Mutations in a minibinder modelled against elongation factor 1-beta

The target was elongation factor 1-beta from Nitrososphaerota, a nucleotide exchange factor in protein synthesis. The sequence used may represent one domain of it.

Target sequence: MARVVVVMEILPSDPSTNLNDLVERIRGKLPEGFELKGFETKPVAFGLSLVKAVFVIPEEEGAPQKLERIVNGFDEVEEVNVVAMTRL

The site lay mostly on β-strands. It comprised nonpolar target residues (Val5, Val7, Val54, Val56 and Ala84), the stretch from Lys37 to Glu40, and residues near the chain ends, including Arg3, Thr86 and Leu88. The binder had 89 residues.

Starting binder: SNYVNYLIIIYEEDDPPIVYLRNFETGEVFKAIIKDGKIISSEEIKPEDYREEIEKALDEDNVRVLFTTYDEDDSPEDIALKVVKKVLN

Modelled complex:
């Protein structure tokens, strides 16, 4: 079954946000067929880091947009940027 | 200097660990098995020969997938060793 890898940078709204906890909460909100397969943190400013997350999702119309809406739905998330996407 | 983006697939619960480095642009894959800080087996695989294995790996619950950029002058061997050290610490 065809799937898409989506690489996403997730900027927290507050530098004090626990990024590991945020990632796990995001993972818990993903619908069936959407998986968060890994992440790293990336420093971007004084005491502020973002999450660079790798998702695997179905190759279906609207799936990347649905993923973005889910992640943007967290109050702890200030900004979401898809930085890479490839079909498997 | 130029950079290469890798999709990195790690079977971290296996002993020894297995690492796949997939070049994001070409789809070429370097597979390595690493033990005691050394590559004990490696293989370069064309995308068309490897697609099924990668999709199967991504279905496994025991894999971590990362996206990382490395200098094009870094060898895939050195990258695989760095990744395992960073992830498995």

Nothing was measured: all structures and binding outcomes were computed. Each mutant was made from, and compared with, the best design so far, called the incumbent. All mutations were in the binder.

1. The mutation p.Phe67Leu replaced a ring in the binder's fifth strand that rested against target Val7 and Ala84. The predicted effect was strongly negative. No reliable complex emerged, suggesting that leucine, although hydrophobic, could not replace the broad aromatic face.

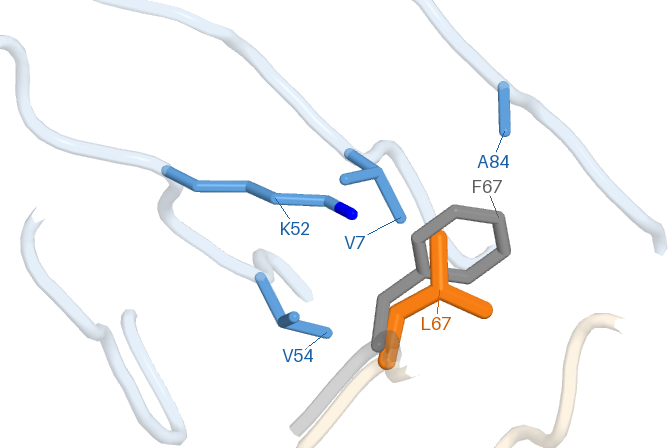
The p.Phe67Leu site beside target Val7, Lys52, Val54 and Ala84, with the old side chain gray, the new one orange and target residues blue. The close-ups each come from a single predicted structure, whose polar contacts are dashed; some don't hold up in repeat predictions, and the text doesn't count them.

2. In the same strand, p.Arg64Tyr altered a residue that grazed target Lys37 and Gly38, and p.Thr68Ser one that hydrogen-bonded to target Glu40. The pair was predicted to boost binding and was carried forward. Ser68 kept the hydrogen bond, while Tyr64 only brushed Lys37. Binder Glu55 gained a salt bridge to target Arg3, although backbone bonds from the helix to Lys37 disappeared. Removing a positive charge near Lys37 may have helped, but neither mutation was tested alone.

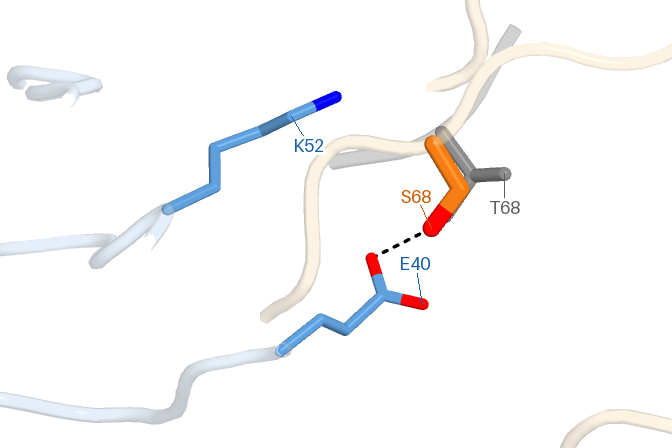
The p.Thr68Ser site with target Glu40 and Lys52.

3. Binder Arg22, in the second strand, lay marginally against target Thr86 and Arg87, while Phe67 contacted Val7 and Ala84 and made a backbone hydrogen bond with Lys52. Combining p.Arg22Asp with p.Phe67Arg was predicted to be severely damaging. The binder could not be placed with confidence. A charge on the nonpolar patch was a plausible cause, though Asp22 may have contributed.

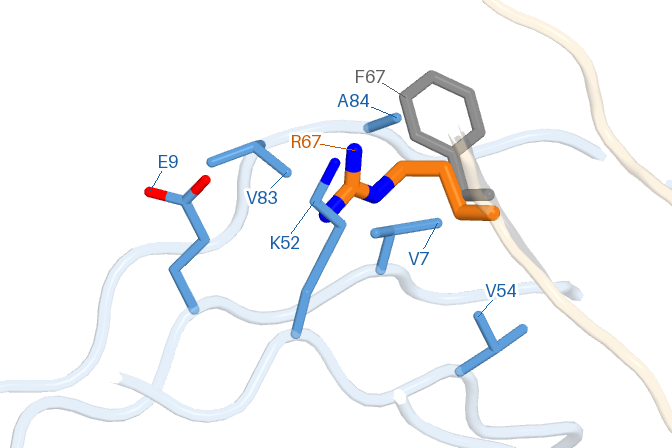
The p.Phe67Arg mutant laid onto the earlier pose, near target Val7, Glu9, Lys52 and Ala84.

4. Alone, p.Arg22Leu removed the arginine that skimmed target Thr86 and Arg87. It was predicted to be tolerated, and the incumbent stood. Leu22 made no persistent target contact, and small gains and losses occurred elsewhere. The arginine apparently contributed little in this background.

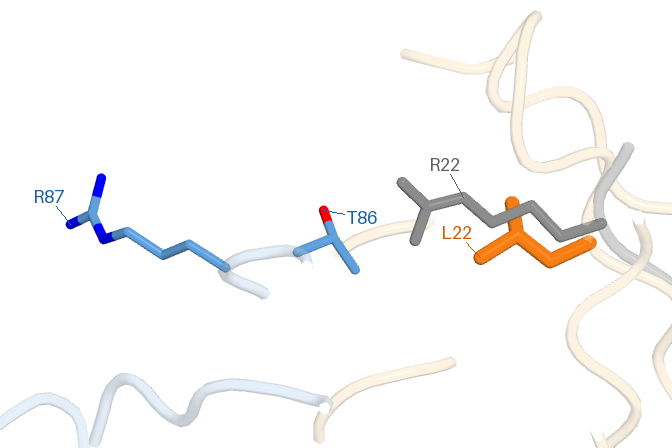
The p.Arg22Leu site with target Thr86 and Arg87.

5. The mutation p.Leu7Phe enlarged a first-strand residue touching target Val5, and p.Phe67Tyr added a hydroxyl to the ring over target Val7 and Ala84. Together they were predicted to diminish binding. Yet Tyr67 preserved the ring's contacts, and Phe7 reached Val7 and Thr86 as well as Val5. Crowding or a poorly solvated hydroxyl might have been responsible, but the contacts did not show which.

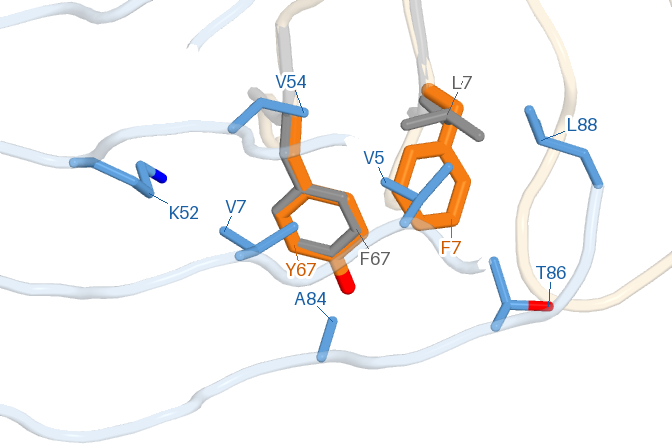
The p.Leu7Phe and p.Phe67Tyr sites with target Val5, Val7, Ala84 and Thr86.

6. With p.Phe67Ile, a β-branched side chain replaced the ring that met target Val7 and Ala84. The predicted effect was sharply negative. As with leucine, no dependable binding mode was found, so a preference for β-strands and a nonpolar surface seemed insufficient without the ring.

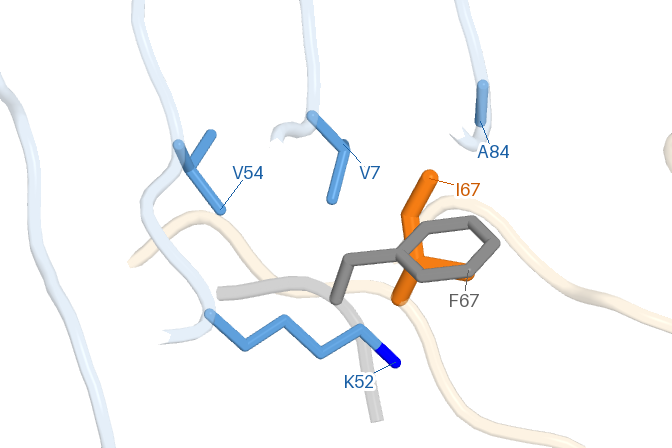
The p.Phe67Ile site with target Val7, Lys52, Val54 and Ala84.

7. The mutation p.Ser68Tyr enlarged the binder's hydrogen-bond partner for target Glu40. Predicted binding was essentially unchanged, and serine was retained. Tyr68 both bonded to and leaned against Glu40, but the backbone pairing of binder Val65 with target Lys37 was lost amid other shifts. The position seemed to accept hydroxyl-bearing residues of very different sizes.

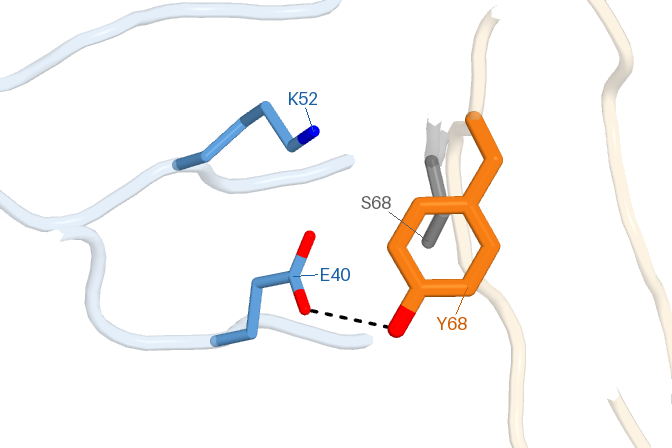
The p.Ser68Tyr site with target Glu40 and Lys52.

8. Here p.Arg22Lys changed the residue skirting target Thr86 and Arg87, and p.Leu66Phe changed a fifth-strand residue lying along target Gly38 and Phe39. The mutant was predicted to be highly damaging. Lys22 scarcely met Arg87, Phe66 contacted Glu40 instead, and the backbone bonds of binder Val65 and Phe67 to the target vanished. Since position 22 had tolerated leucine, disruption of strand pairing by Phe66 was the likelier explanation.

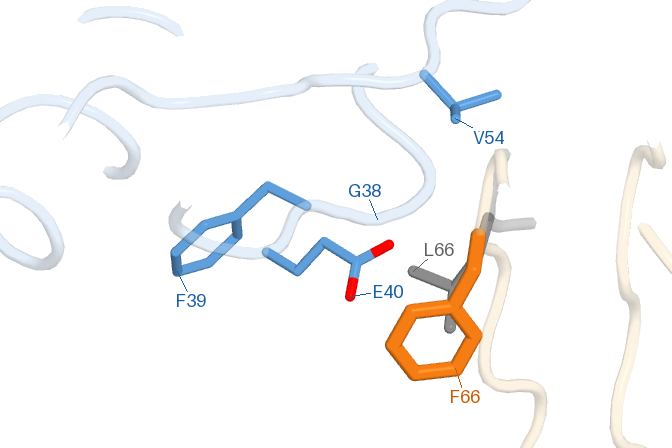
The p.Leu66Phe site with target Gly38, Phe39, Glu40 and Val54.

9. The mutation p.Leu7Ala trimmed the side chain that contacted target Val5. This was predicted to diminish binding greatly. The complex had no trustworthy arrangement, perhaps because a methyl group left a gap in the hydrophobic interface.

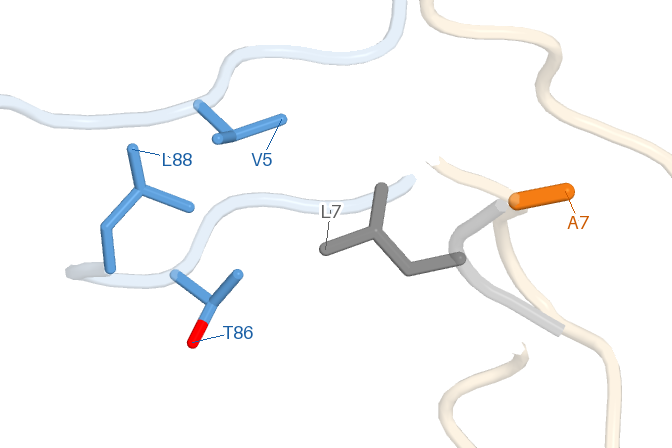
The p.Leu7Ala mutant laid onto the earlier pose, with target Val5, Thr86 and Leu88.

10. Binder Val65 paired its backbone with target Lys37 and nestled against Lys37 and Val54. Shortening it by p.Val65Ala was predicted to be advantageous, and the mutant became the incumbent. Ala65 preserved these interactions, although binder Leu66 lost contact with target Gly38. A smaller side chain may have let the paired strands settle more comfortably.

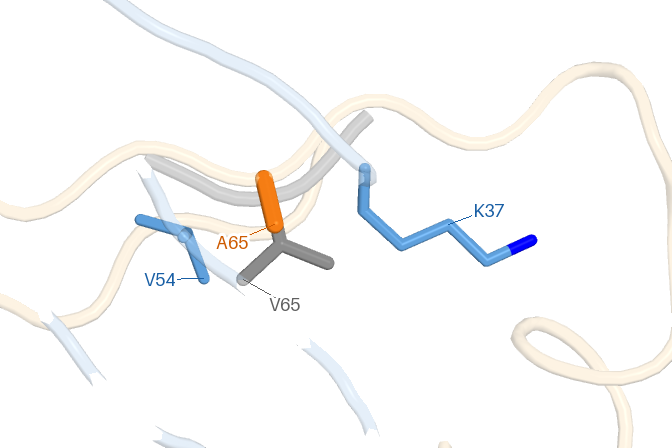
The p.Val65Ala site with target Lys37 and Val54.

11. In the binder's first helix, p.Ile54Val shortened a residue adjoining target Leu88. The predicted effect was positive, and the mutation was kept. Binder Val54 still met Leu88, Arg22 gained a hydrogen bond to target Thr86, and Asp61 formed a salt bridge with target Lys37 while approaching the like-charged Glu35. Slight repositioning of the helix could have accounted for the benefit.

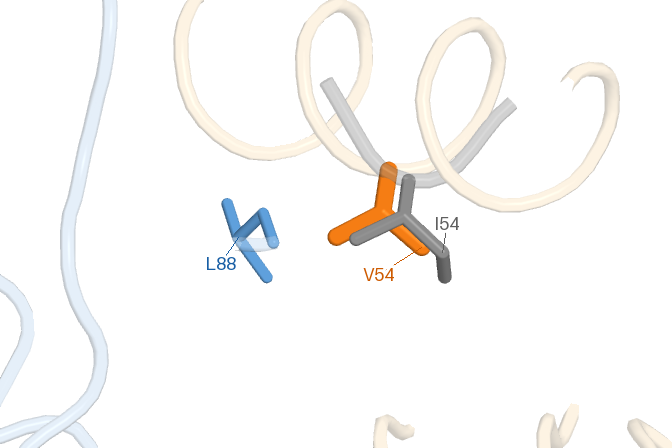
The p.Ile54Val site with target Leu88.

12. By this stage binder Tyr64 lay against target Lys37 and Gly38 and hydrogen-bonded to the Phe39 backbone, while Leu66 contacted Phe39 and Glu40. Introducing p.Tyr64Phe with p.Leu66His had a strongly negative predicted effect. Both new residues made only glancing contacts. Loss of the tyrosine hydroxyl and a more polar ring at position 66 could each have loosened the strand.

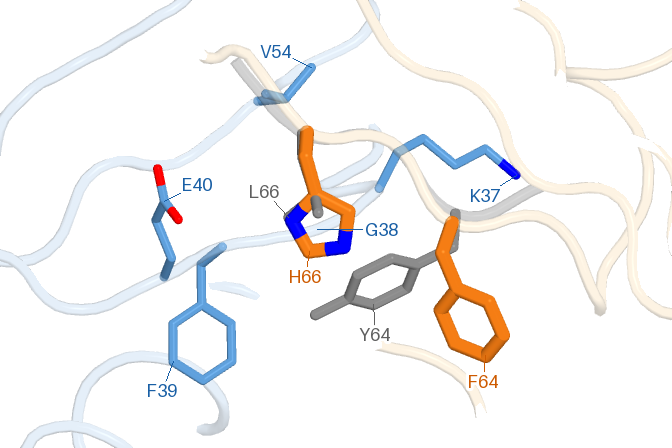
The p.Tyr64Phe and p.Leu66His sites with target Lys37, Gly38, Phe39 and Glu40.

13. The mutation p.Glu55Gln neutralized a helix residue now only loosely touching target Met1, Ala2, Arg3 and Leu88. The predicted effect was neutral, so glutamate stayed. Gln55 hydrogen-bonded to Arg3, suggesting that this peripheral position did not require a charge.

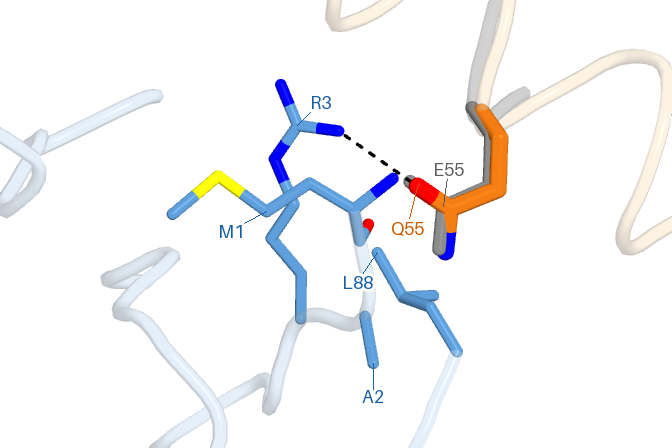
The p.Glu55Gln site with target Met1, Ala2, Arg3 and Leu88.

14. In the same helix, p.Arg51Val replaced a long side chain lying against target Leu88. It was predicted to be very damaging. No convincing complex was obtained. Valine may have been too short to cover the target's C-terminus, and it also favors helices less than arginine does.

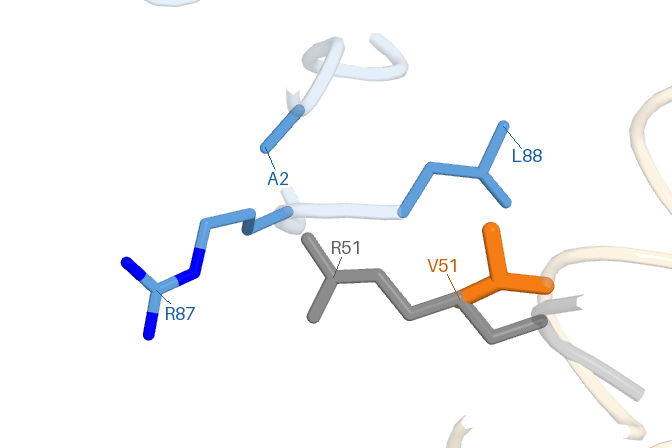
The p.Arg51Val site with target Ala2, Arg87 and Leu88.

15. The mutation p.Val63Glu altered a fifth-strand residue touching target Lys37, and p.Ala65Phe enlarged the one that paired with Lys37 and touched target Val54. Predicted binding was markedly diminished. Glu63 formed a salt bridge with Lys37, and Phe65 extended to Val56 and Leu88. However, binder Arg51 lost Leu88, and Asp59 lost its salt bridge to target Arg3. The ring may have displaced the helix, consistent with the benefit of alanine here, though Glu63 could not be excluded.

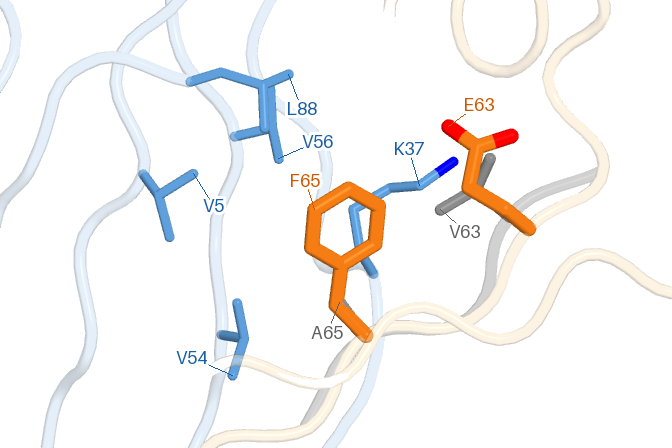
The p.Val63Glu and p.Ala65Phe sites with target Lys37, Val54, Val56 and Leu88.

16. With p.Leu7Val, the residue contacting target Val5 became shorter but remained branched and nonpolar. The predicted effect was heavily negative. The new valine had no consistent target contact, and binder Val63, Tyr64 and Leu66 lost interactions too. Leucine's reach appeared to matter beyond its own position.

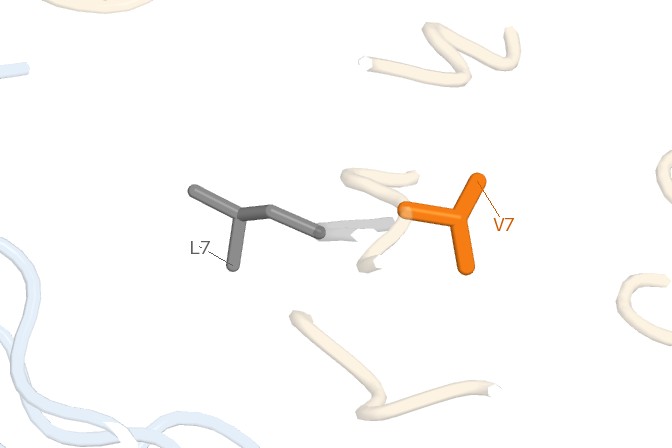
The p.Leu7Val site, with the old binder laid onto the new pose and no target residue close enough to draw.

17. The mutation p.Leu7Gln put a polar amide where leucine met target Val5. It was predicted to diminish binding substantially, and the incumbent remained. Gln7 merely brushed Val5 and Thr86, and binder Arg22 lost its hydrogen bonds to target Thr86 and Arg87. Length without hydrophobicity seemed inadequate.

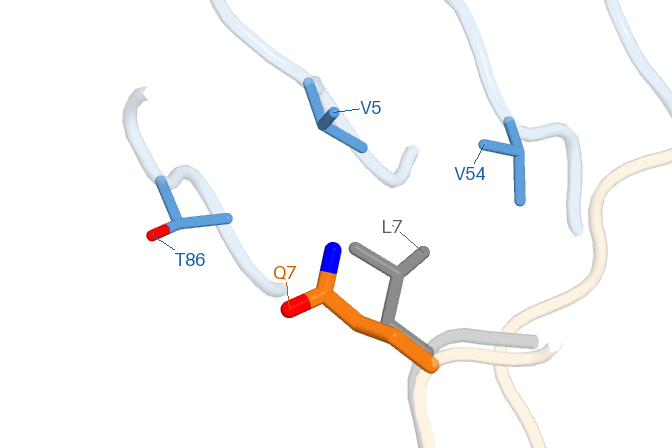
The p.Leu7Gln site with target Val5, Val54 and Thr86.

The best design overall was mutant 11, carrying p.Ile54Val, p.Arg64Tyr, p.Val65Ala and p.Thr68Ser. It was predicted to bind far better than the starting design, with a confidently modelled interface.

Final binder: SNYVNYLIIIYEEDDPPIVYLRNFETGEVFKAIIKDGKIISSEEIKPEDYREEVEKALDEDNVYALFSTYDEDDSPEDIALKVVKKVLN

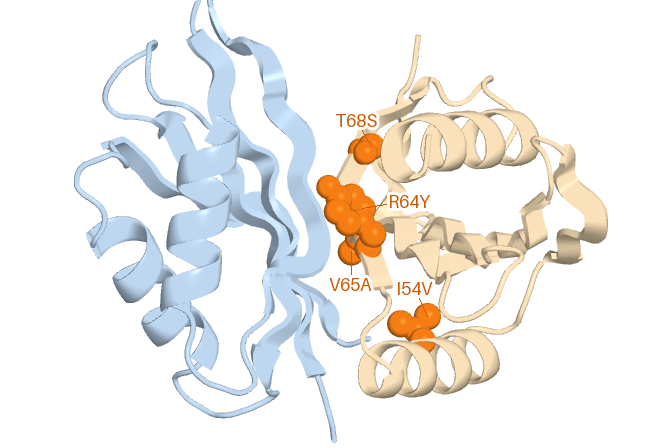
The final complex, with the target pale blue, the binder pale orange and side chains that differ from the start as orange spheres.

The predictions favored a binder strand paired with target Lys37, supported by closely fitted nonpolar side chains: Phe67 over target Val7 and Ala84, Leu7 against target Val5, and a small Ala65 beside target Val54. Along that strand they favored Leu66, though its replacements were tested only in pairs, and hydroxyl-bearing residues at 64 and 68 facing the Phe39 backbone and Glu40. In the helix, the long Arg51 and compact Val54 suited target Leu88, while Asp59 complemented target Arg3. Binder positions 22, 55 and 68 allowed some latitude. The predictions argued against losing the ring at 67, shortening residues 7 or 51, or making residue 7 polar, and less certainly against rings at 65 or 66. Additional contacts alone did not make a better predicted binder.